# Nanobody mutations against a bacteriocin-protection protein

The site on this bacterial bacteriocin-protection protein poses a mixed chemical problem. A loop near the N-terminus and the neighbouring strands present aliphatic and aromatic side chains among lysines and acidic residues, so a binder must cover greasy surface while accommodating charge. Every structure and outcome here is computed, not measured in an assay.

Target: MDAGEILYAKNREEWRGWLEANHRTKNEIWLLNYKKHTGKPSVPYTDAVEEAICFGWIDGKVKSLDEEKYIQRYTPRKSKSSWSEINIERAEKMISEKKMSDRGLETYREGMKLNNIVPSSKSFSLPPGLGEALAENPEALSNFNGFAPSSQLAFVYWVNTAKTPETRRKRIAKTVELSAQNKKFGEEK

Starting nanobody: QVQLQESGGGLVQAGGSLRLSCATSTHISDLAAVAWFRQAPGKEREFVAVLNAILNTTDYANSVKNRFTISRDNAKNTVYLQMNSLKPEDTAVYYCAAYPLTGVITRRGPPDNWGQGTQVTVSS

Predicted structure:
Amino acid sequence: MDAGEILYAKNREEWRGWLEANHRTKNEIWLLNYKKHTGKPSVPYTDAVEEAICFGWIDGKVKSLDEEKYIQRYTPRKSKSSWSEINIERAEKMISEKKMSDRGLETYREGMKLNNIVPSSKSFSLPPGLGEALAENPEALSNFNGFAPSSQLAFVYWVNTAKTPETRRKRIAKTVELSAQNKKFGEEK
Amino acid sequence: QVQLQESGGGLVQAGGSLRLSCATSTHISDLAAVAWFRQAPGKEREFVAVLNAILNTTDYANSVKNRFTISRDNAKNTVYLQMNSLKPEDTAVYYCAAYPLTGVITRRGPPDNWGQGTQVTVSS
């Protein structure tokens, strides 16, 4: 096995600490995990992936070492790699919790832009201006909140990618208009 | 703190063999690695051999490669250094040292936990 460095972190804070210090300069780490029956501390898988996403990293190959432990590879995310739905949801959660590093945000935006992927519904706050505009139209707000999460995020992404304040205002207005008609993004007809 | 106790040193003629033992106070699987160092009179401690307890891999200083073998007995919490084809230049105090299971466990660095040492004297 050509595993490079192996890291033991007993909790997500130690793992985040390593990522914070090393995510820009290292190209790989193997995170040591103890299997549940050992009772030994390890970073839960979901927590480990969430922290990796915060720094533009992704989980990879798993290798069993023995009956008590395994290692899992983490690497910087490649700019052309696709994002799974679950990892989009994880990134949105980390954005809402304000845990994303600059590099994490960059890789997320590149992924959404390149793959034409609508961000996941788990975003918990509306962009400035959009929430206020929806609140001024109770029918629009009620309908918007009832949309599937992916539909909500399509509007949010559209508003957030406006390049000028004028365009942003127009997209907010259109979002309110369509929501009031119970129409999702792209259903203007 | 892990406690380490070396044994098995002594006087041996050149070409002979000795086996050193390092008893550890914890299971070897609870450590990242166990290593042997040696210090000849008037010299700095130098690396001899290491057993990575997580990967089950070994590594050796060039001066002892193919003559020394590091091994483990988990049931006895003991690490061994089998020393064959001994030379007068192998004369030194041999120390067992341990690397804790924390942080990057494959990175080399100075160990913090040392045994008391055992004298090995190789006569010509």
């Amino acid at each position: 096995m050509d595993a490079g460095e192996i890291l033991y972190a007993k909790n997500r804070e130690e793992w985040r600490g390593w990522l914070e210090a090393n995510h820009r300069t290292k190209n790989e780490i193997w995170l040591l995990n103890y299997k549940k029956h050992t009772g030994k501390p390890s970073v839960p898988y979901t927590d480990a992936v969430e922290e990796a996403i915060c720094f533009g990293w992704i989980d990879g190959k798993v290798k069993s070492l023995d009956e008590e432990k395994y290692i899992q590879r983490y690497t910087p995310r490649k700019s052309k790699s696709s994002w799974s739905e679950i990892n989009i949801e994880r990134a949105e959660k980390m954005i809402s919790e304000k845990k994303m590093s600059d590099r994490g945000l960059e890789t997320y935006r590149e992924g959404m832009k390149l793959n034409n992927i609508v961000p996941s519904s788990k975003s918990f706050s509306l962009p400035p201006g959009l929430g206020e505009a929806l609140a001024e139209n109770p029918e629009a707000l009620s309908n918007f909140n009832g949309f599937a999460p992916s539909s909500q995020l399509a509007f949010v992404y559209w508003v957030n990618t406006a390049k000028t304040p004028e365009t942003r205002r127009k997209r907010i207005a259109k979002t309110v208009e369509l929501s009031a008609q119970n129409k999702k993004f792209g259903e203007e007809k | 703190q892990v406690q380490l106790q070396e044994s098995g040193g002594g006087l041996v003629q050149a070409g002979g063999s000795l086996r050193l033992s390092c008893a550890t106070s914890t299971h070897i699987s609870d450590l990242a690695a166990v290593a042997w160092f040696r210090q000849a009179p008037g010299k700095e401690r130098e690396f001899v051999a290491v057993l990575n307890a997580i990967l089950n891999t070994t590594d050796y200083a060039n001066s002892v490669k193919n003559r020394f073998t590091i091994s483990r007995d988990n049931a006895k919490n003991t690490v061994y250094l089998q020393m064959n084809s001994l030379k007068p230049e192998d004369t030194a105090v041999y120390y067992c040292a341990a690397y804790p299971l924390t942080g990057v466990i494959t990175r080399r660095g100075p160990p913090d936990n040392w045994g008391q040492g055992t004298q090995v004297t190789v006569s010509s």

Numbering is sequential along each chain, not by an antibody scheme. Mutations are always in the binder, and each mutant is built on and compared with the best design so far, initially the starting nanobody.

Mutant 1. Leu101 to Phe with Ile105 to Pro, both in CDR3, is predicted to weaken affinity greatly. Leu101 rests against target Tyr8 and Tyr34, while Ile105 lies against target Ile6 and shares a backbone hydrogen bond with it. The mutant has no dependable placement. Proline lacks an amide hydrogen and may disrupt that pairing, though the larger Phe could also contribute.

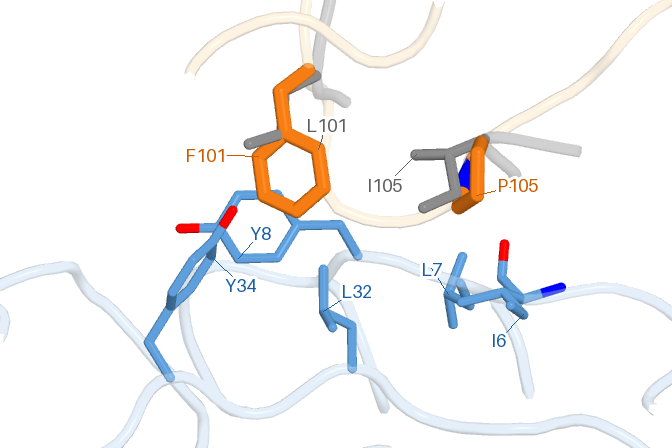
Leu101 to Phe and Ile105 to Pro, overlaid on the earlier pose near target Ile6, Tyr8 and Tyr34, with old side chains gray, new ones orange and target residues blue. Throughout, dashed lines are the polar contacts of just the one model drawn; only those that persist from model to model count as bonds in the text.

Mutant 2. For Leu55 to Gln in CDR2 with Arg107 to Thr in CDR3, the prediction suggests better binding. Leu55 touches target Met1, Ile6 and Leu65, whereas Gln reaches only Ile6. Neither residue at 107 engages the target consistently, and binder Thr106 loses its hydrogen bond and side-chain contact with target Ile6. These losses do not explain the gain. Both mutations are carried forward.

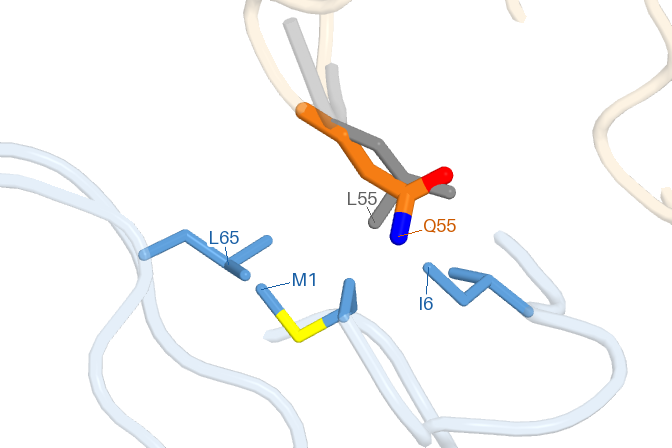
Leu55 to Gln, with target Met1, Ile6 and Leu65.

Mutant 3. Ser29 to His in CDR1 with Ile54 to His in CDR2 appears highly detrimental to predicted binding. Ser29 only grazes target Tyr34 and Lys40, but Ile54 sits against target Leu32 and Lys69. The mutant's position is uncertain. A polar ring may suit leucine and lysine's hydrocarbon stem poorly, although either histidine could be responsible.

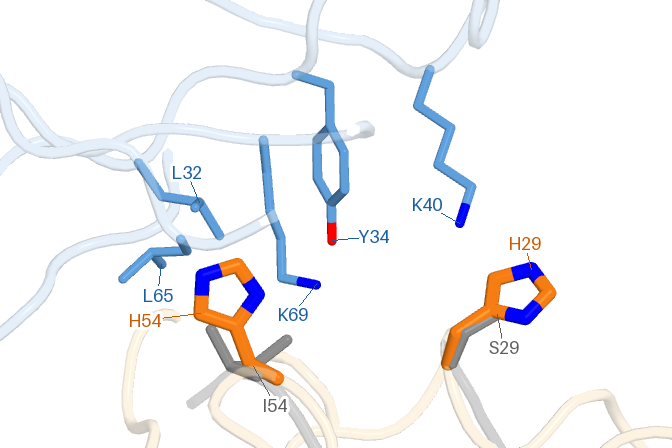
Ser29 to His and Ile54 to His, overlaid on the earlier pose near target Leu32, Tyr34, Lys40 and Lys69.

Mutant 4. With Pro100 to Gly and Ile105 to Arg, both in CDR3, predicted binding moves sharply downward. Pro100 makes no lasting target contact, while Ile105 holds target Ile6 through backbone and side chain. No reliable complex emerges. Glycine may loosen the loop, and arginine would bring charge to a hydrophobic contact.

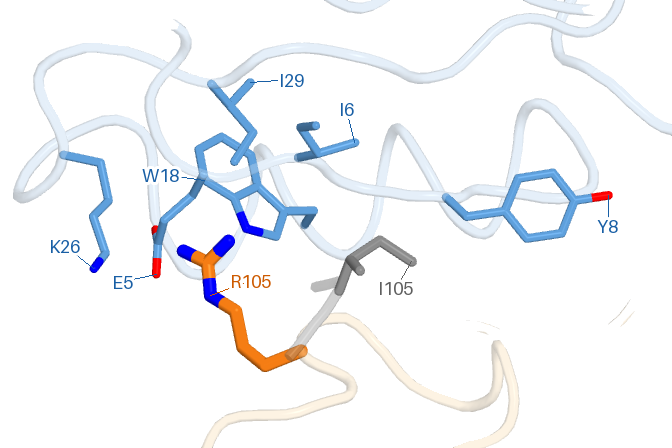
Ile105 to Arg, overlaid on the earlier pose near target Glu5, Ile6, Tyr8 and Trp18.

Mutant 5. After Gly103 to Met and Val104 to Trp in CDR3, modelled binding deteriorates severely. Gly103 forms a backbone hydrogen bond with target Tyr8, and Val104 leans on target Glu5. The mutant cannot be placed with confidence. Where two backbones run this close, either bulky side chain could plausibly push them apart.

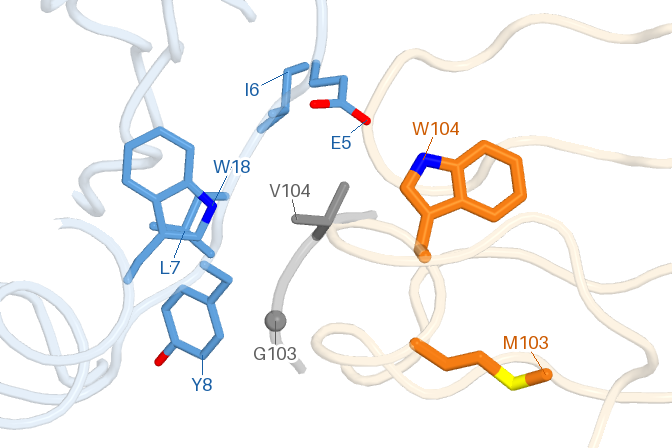
Gly103 to Met and Val104 to Trp, overlaid on the earlier pose near target Glu5, Leu7 and Tyr8.

Mutant 6. The variant with Asp30 to Gln in CDR1 and Gly103 to Ile is expected to bind far worse. Neutral glutamine cannot reproduce Asp30's salt bridge with target Lys40, and branched isoleucine may obstruct Gly103's backbone bond to target Tyr8. With no trustworthy pose, the two effects cannot be separated.

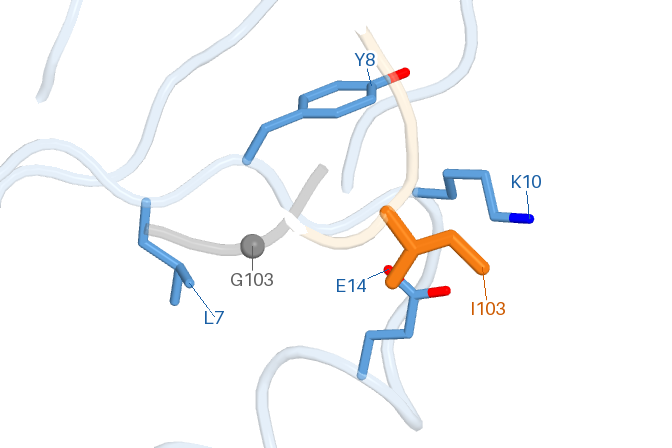
Gly103 to Ile, overlaid on the earlier pose near target Leu7, Tyr8 and Glu14.

Mutant 7. Ser29 to Met with Ile105 to Val is predicted to weaken affinity greatly. Met29 trades serine's glancing contacts with target Tyr34 and Lys40 for one with target Glu68. Val105 keeps both the backbone bond and the side-chain contact with target Ile6. Valine covers less surface and methionine is an indifferent partner for an acid, but the contacts do not account for so large a drop.

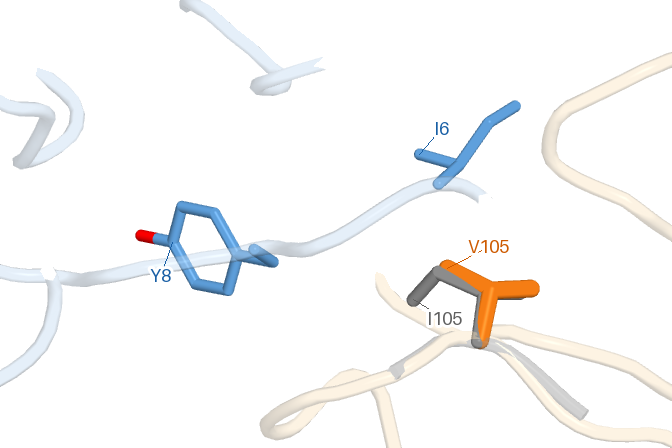
Ile105 to Val, with target Ile6 and Tyr8.

Mutant 8. For Ala33 to Gly in CDR1 with Gln55 to Leu, the prediction suggests better binding. The returning leucine touches target Met1 and Leu65 again, where glutamine meets only Ile6, a sensible match for three nonpolar side chains. Position 33 has no persistent target contact either way, though an indirect effect of glycine remains possible. Both mutations join Thr107 in the best design so far.

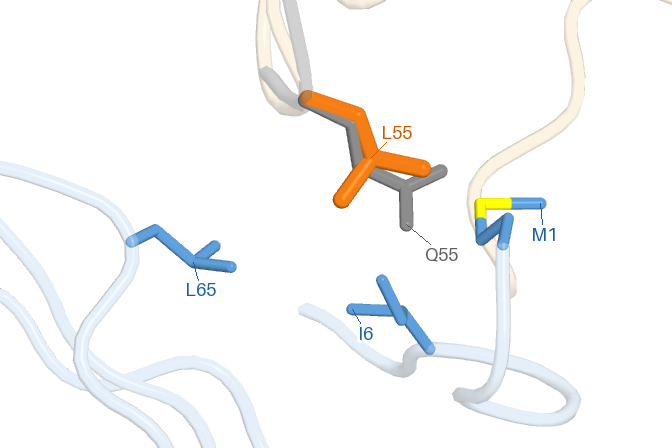
Gln55 to Leu, with target Met1, Ile6 and Leu65.

Mutant 9. Gly103 to Ile with Pro111 to Ala, both in CDR3, appears highly detrimental to predicted binding. Gly103 bonds to the backbone of target Tyr8, whereas Pro111 does not regularly touch the target. The placement becomes unreliable, as in mutant 6. Their shared Ile103 is the likelier cause, although losing proline could alter the loop.

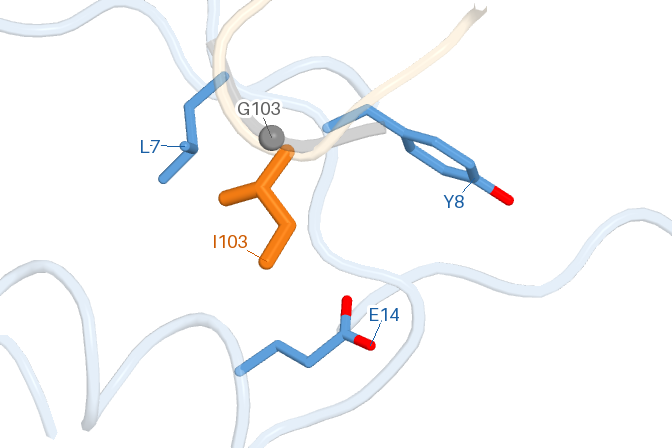
Gly103 to Ile, with target Leu7, Tyr8 and Glu14.

Mutant 10. With Leu101 to Val and Ile105 to Val, predicted binding moves downward. Val105 preserves both interactions with target Ile6. Val101 still meets target Tyr8 but loses Tyr34, suggesting that leucine's reach is needed to span both rings. The smaller side chain at 105 may also carry a cost.

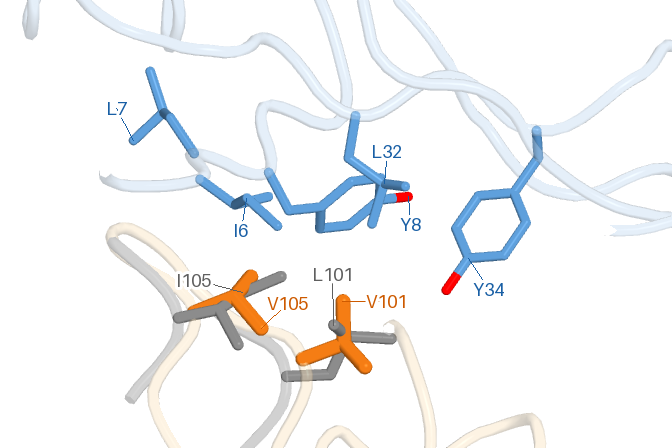
Leu101 to Val and Ile105 to Val, with target Ile6, Tyr8 and Tyr34.

Mutant 11. After Leu101 to Pro and Ile105 to Thr, modelled binding deteriorates severely. The contacts these positions make with target Tyr8, Tyr34 and Ile6 give way to an unresolved interface. Proline constrains the backbone and lacks leucine's reach, while threonine puts a hydroxyl against nonpolar surface. Either could explain the result.

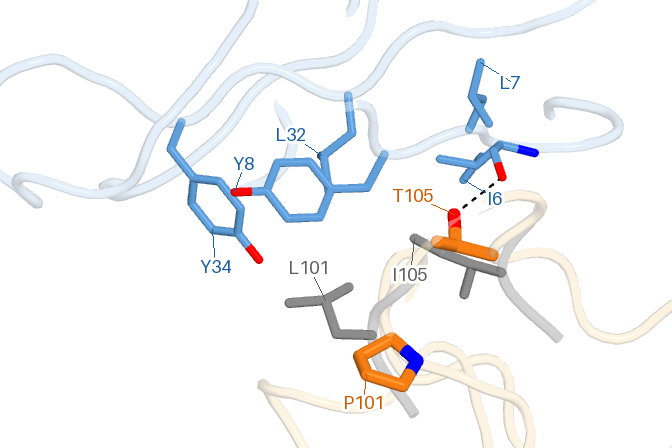
Leu101 to Pro and Ile105 to Thr, with target Ile6, Tyr8 and Tyr34.

Mutant 12. The variant with Val104 to Ile and Ile105 to Gly is expected to bind far worse. The original pair lies along target Glu5 and Ile6, but the mutant finds no convincing position. Adding one carbon at 104 is conservative, so suspicion falls more on Gly105, which removes a hydrophobic side chain and frees the backbone.

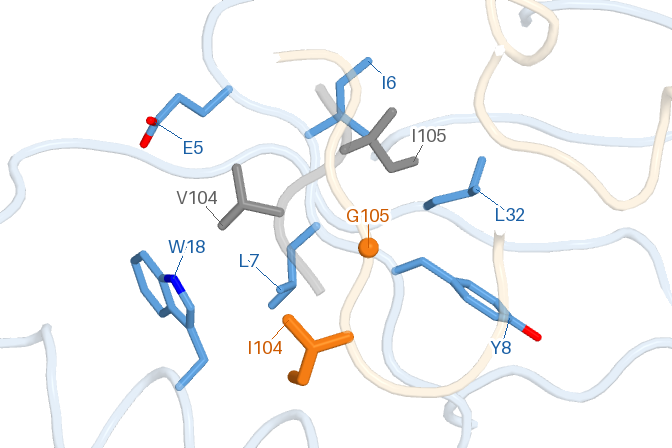
Val104 to Ile and Ile105 to Gly, overlaid on the earlier pose near target Glu5, Ile6 and Leu7.

Mutant 13. Leu55 to Phe with Leu101 to Ile is predicted to weaken affinity. Phe55 keeps target Ile6 and Leu65 but exchanges Met1 for Ala3, and Ile101 keeps target Tyr8 but exchanges Tyr34 for Lys69. Binder Ile54 loses target Leu32 and Lys69. Binder Ser29 gains a backbone hydrogen bond to target Lys69, while binder Asp30 comes near the like-charged target Glu68. The altered shapes seem to shift the nanobody into a poorer fit.

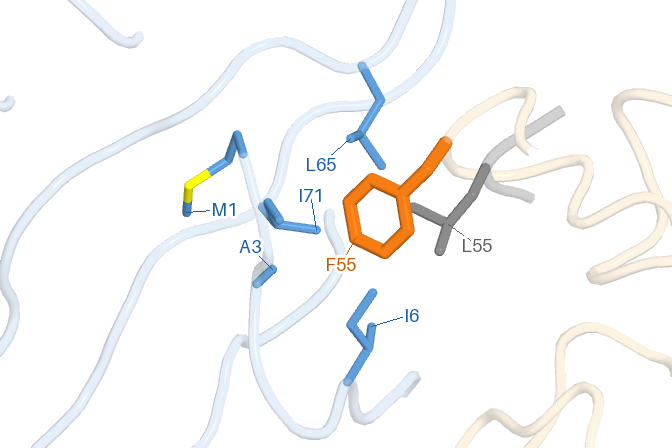
Leu55 to Phe, with target Met1, Ala3, Ile6 and Leu65.

Mutant 14. For Asn56 to Gly in CDR2 with Gly103 to Thr, the prediction suggests much poorer binding. Asn56 merely brushes target Asp66, whereas Gly103 pairs with the backbone of target Tyr8. The mutant's placement is doubtful. Met, Ile and Thr at 103 all accompany this outcome, which hints at little room for a side chain, though none is tested alone.

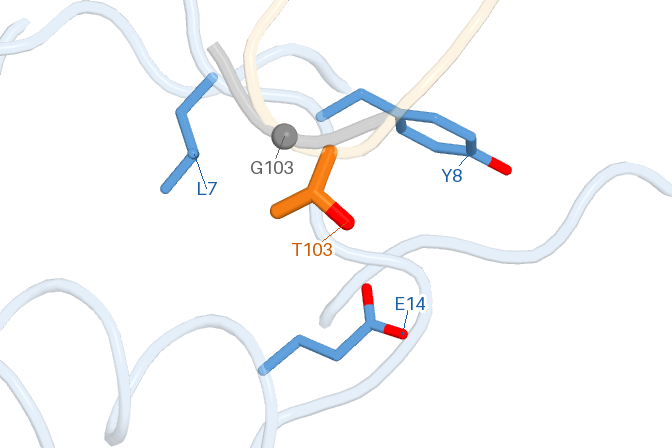
Gly103 to Thr, with target Leu7, Tyr8 and Glu14.

Mutant 15. Leu101 to Phe with Ile105 to Arg appears highly detrimental to predicted binding. No dependable arrangement replaces the contacts with target Tyr8, Tyr34 and Ile6. Phenylalanine may be too bulky beside the tyrosines, and arginine too polar for Ile6. Each also occurs in an earlier mutant with a large drop, so neither can be singled out.

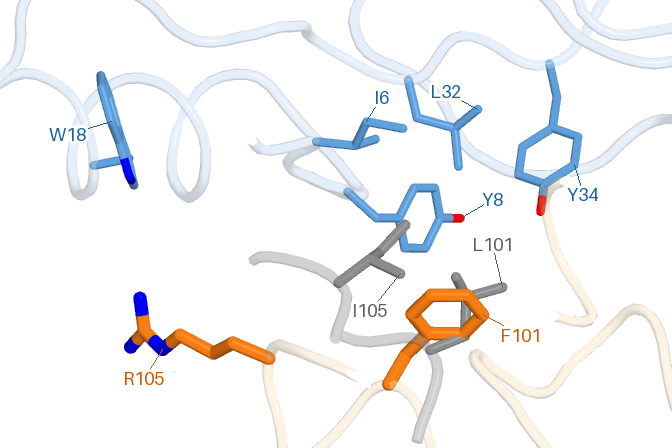
Leu101 to Phe and Ile105 to Arg, overlaid on the earlier pose near target Ile6, Tyr8 and Tyr34.

Mutant 16. With Leu101 to Ile and Ile105 to Asn, predicted binding moves sharply downward. The original residues cover target Tyr8, Tyr34 and Ile6, but the mutant has no well-defined pose. Ile101 still permits one in mutant 13, which points toward the polar Asn105 beside target Ile6 as the greater problem.

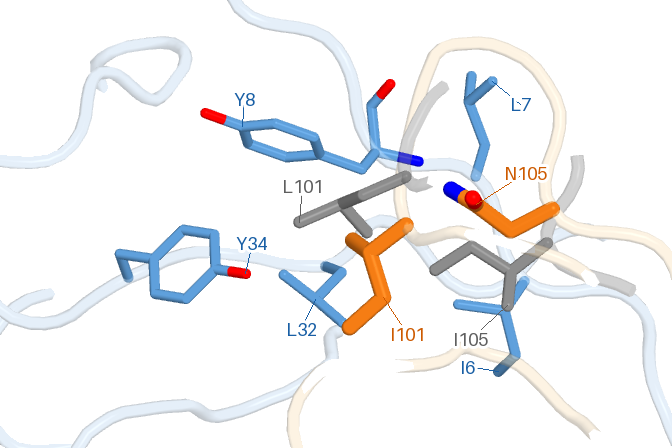
Leu101 to Ile and Ile105 to Asn, with target Ile6, Tyr8 and Tyr34.

The best design overall is mutant 8, which differs from the start by Ala33 to Gly and Arg107 to Thr. It is predicted to bind better than the start, with a moderately confident interface. Neither changed residue touches the target consistently, so their joint benefit is presumably indirect.

Final nanobody: QVQLQESGGGLVQAGGSLRLSCATSTHISDLAGVAWFRQAPGKEREFVAVLNAILNTTDYANSVKNRFTISRDNAKNTVYLQMNSLKPEDTAVYYCAAYPLTGVITTRGPPDNWGQGTQVTVSS

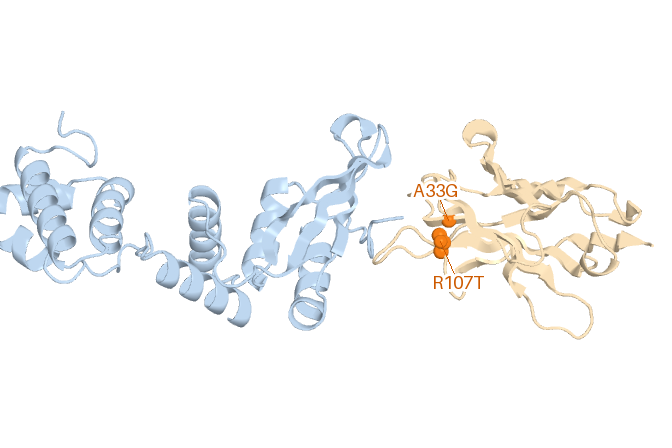
The final complex, with the target pale blue, the binder pale orange and side chains that differ from the start as orange spheres.

For this target, the predictions favor a CDR3 that pairs its backbone with the target's N-terminal loop, through Gly103 to target Tyr8 and Ile105 to target Ile6, with Val104 against target Glu5. They favor glycine at 103, a branched hydrophobic side chain at 105, preferably isoleucine, and leucine at 101 to span target Tyr8 and Tyr34. Around this core, the favored design has aliphatic Ile54 against target Leu32 and Lys69, Leu55 against target Met1, Ile6 and Leu65, and acidic Asp30 opposite target Lys40. Position 55 seems more forgiving, since glutamine there also occurs in an improved mutant.

The predictions argue against side chains at 103, against polar residues, proline or glycine at 105, and against reshaping 101. Because every mutant carries two mutations, these preferences are inferences, best supported at those three repeatedly varied positions.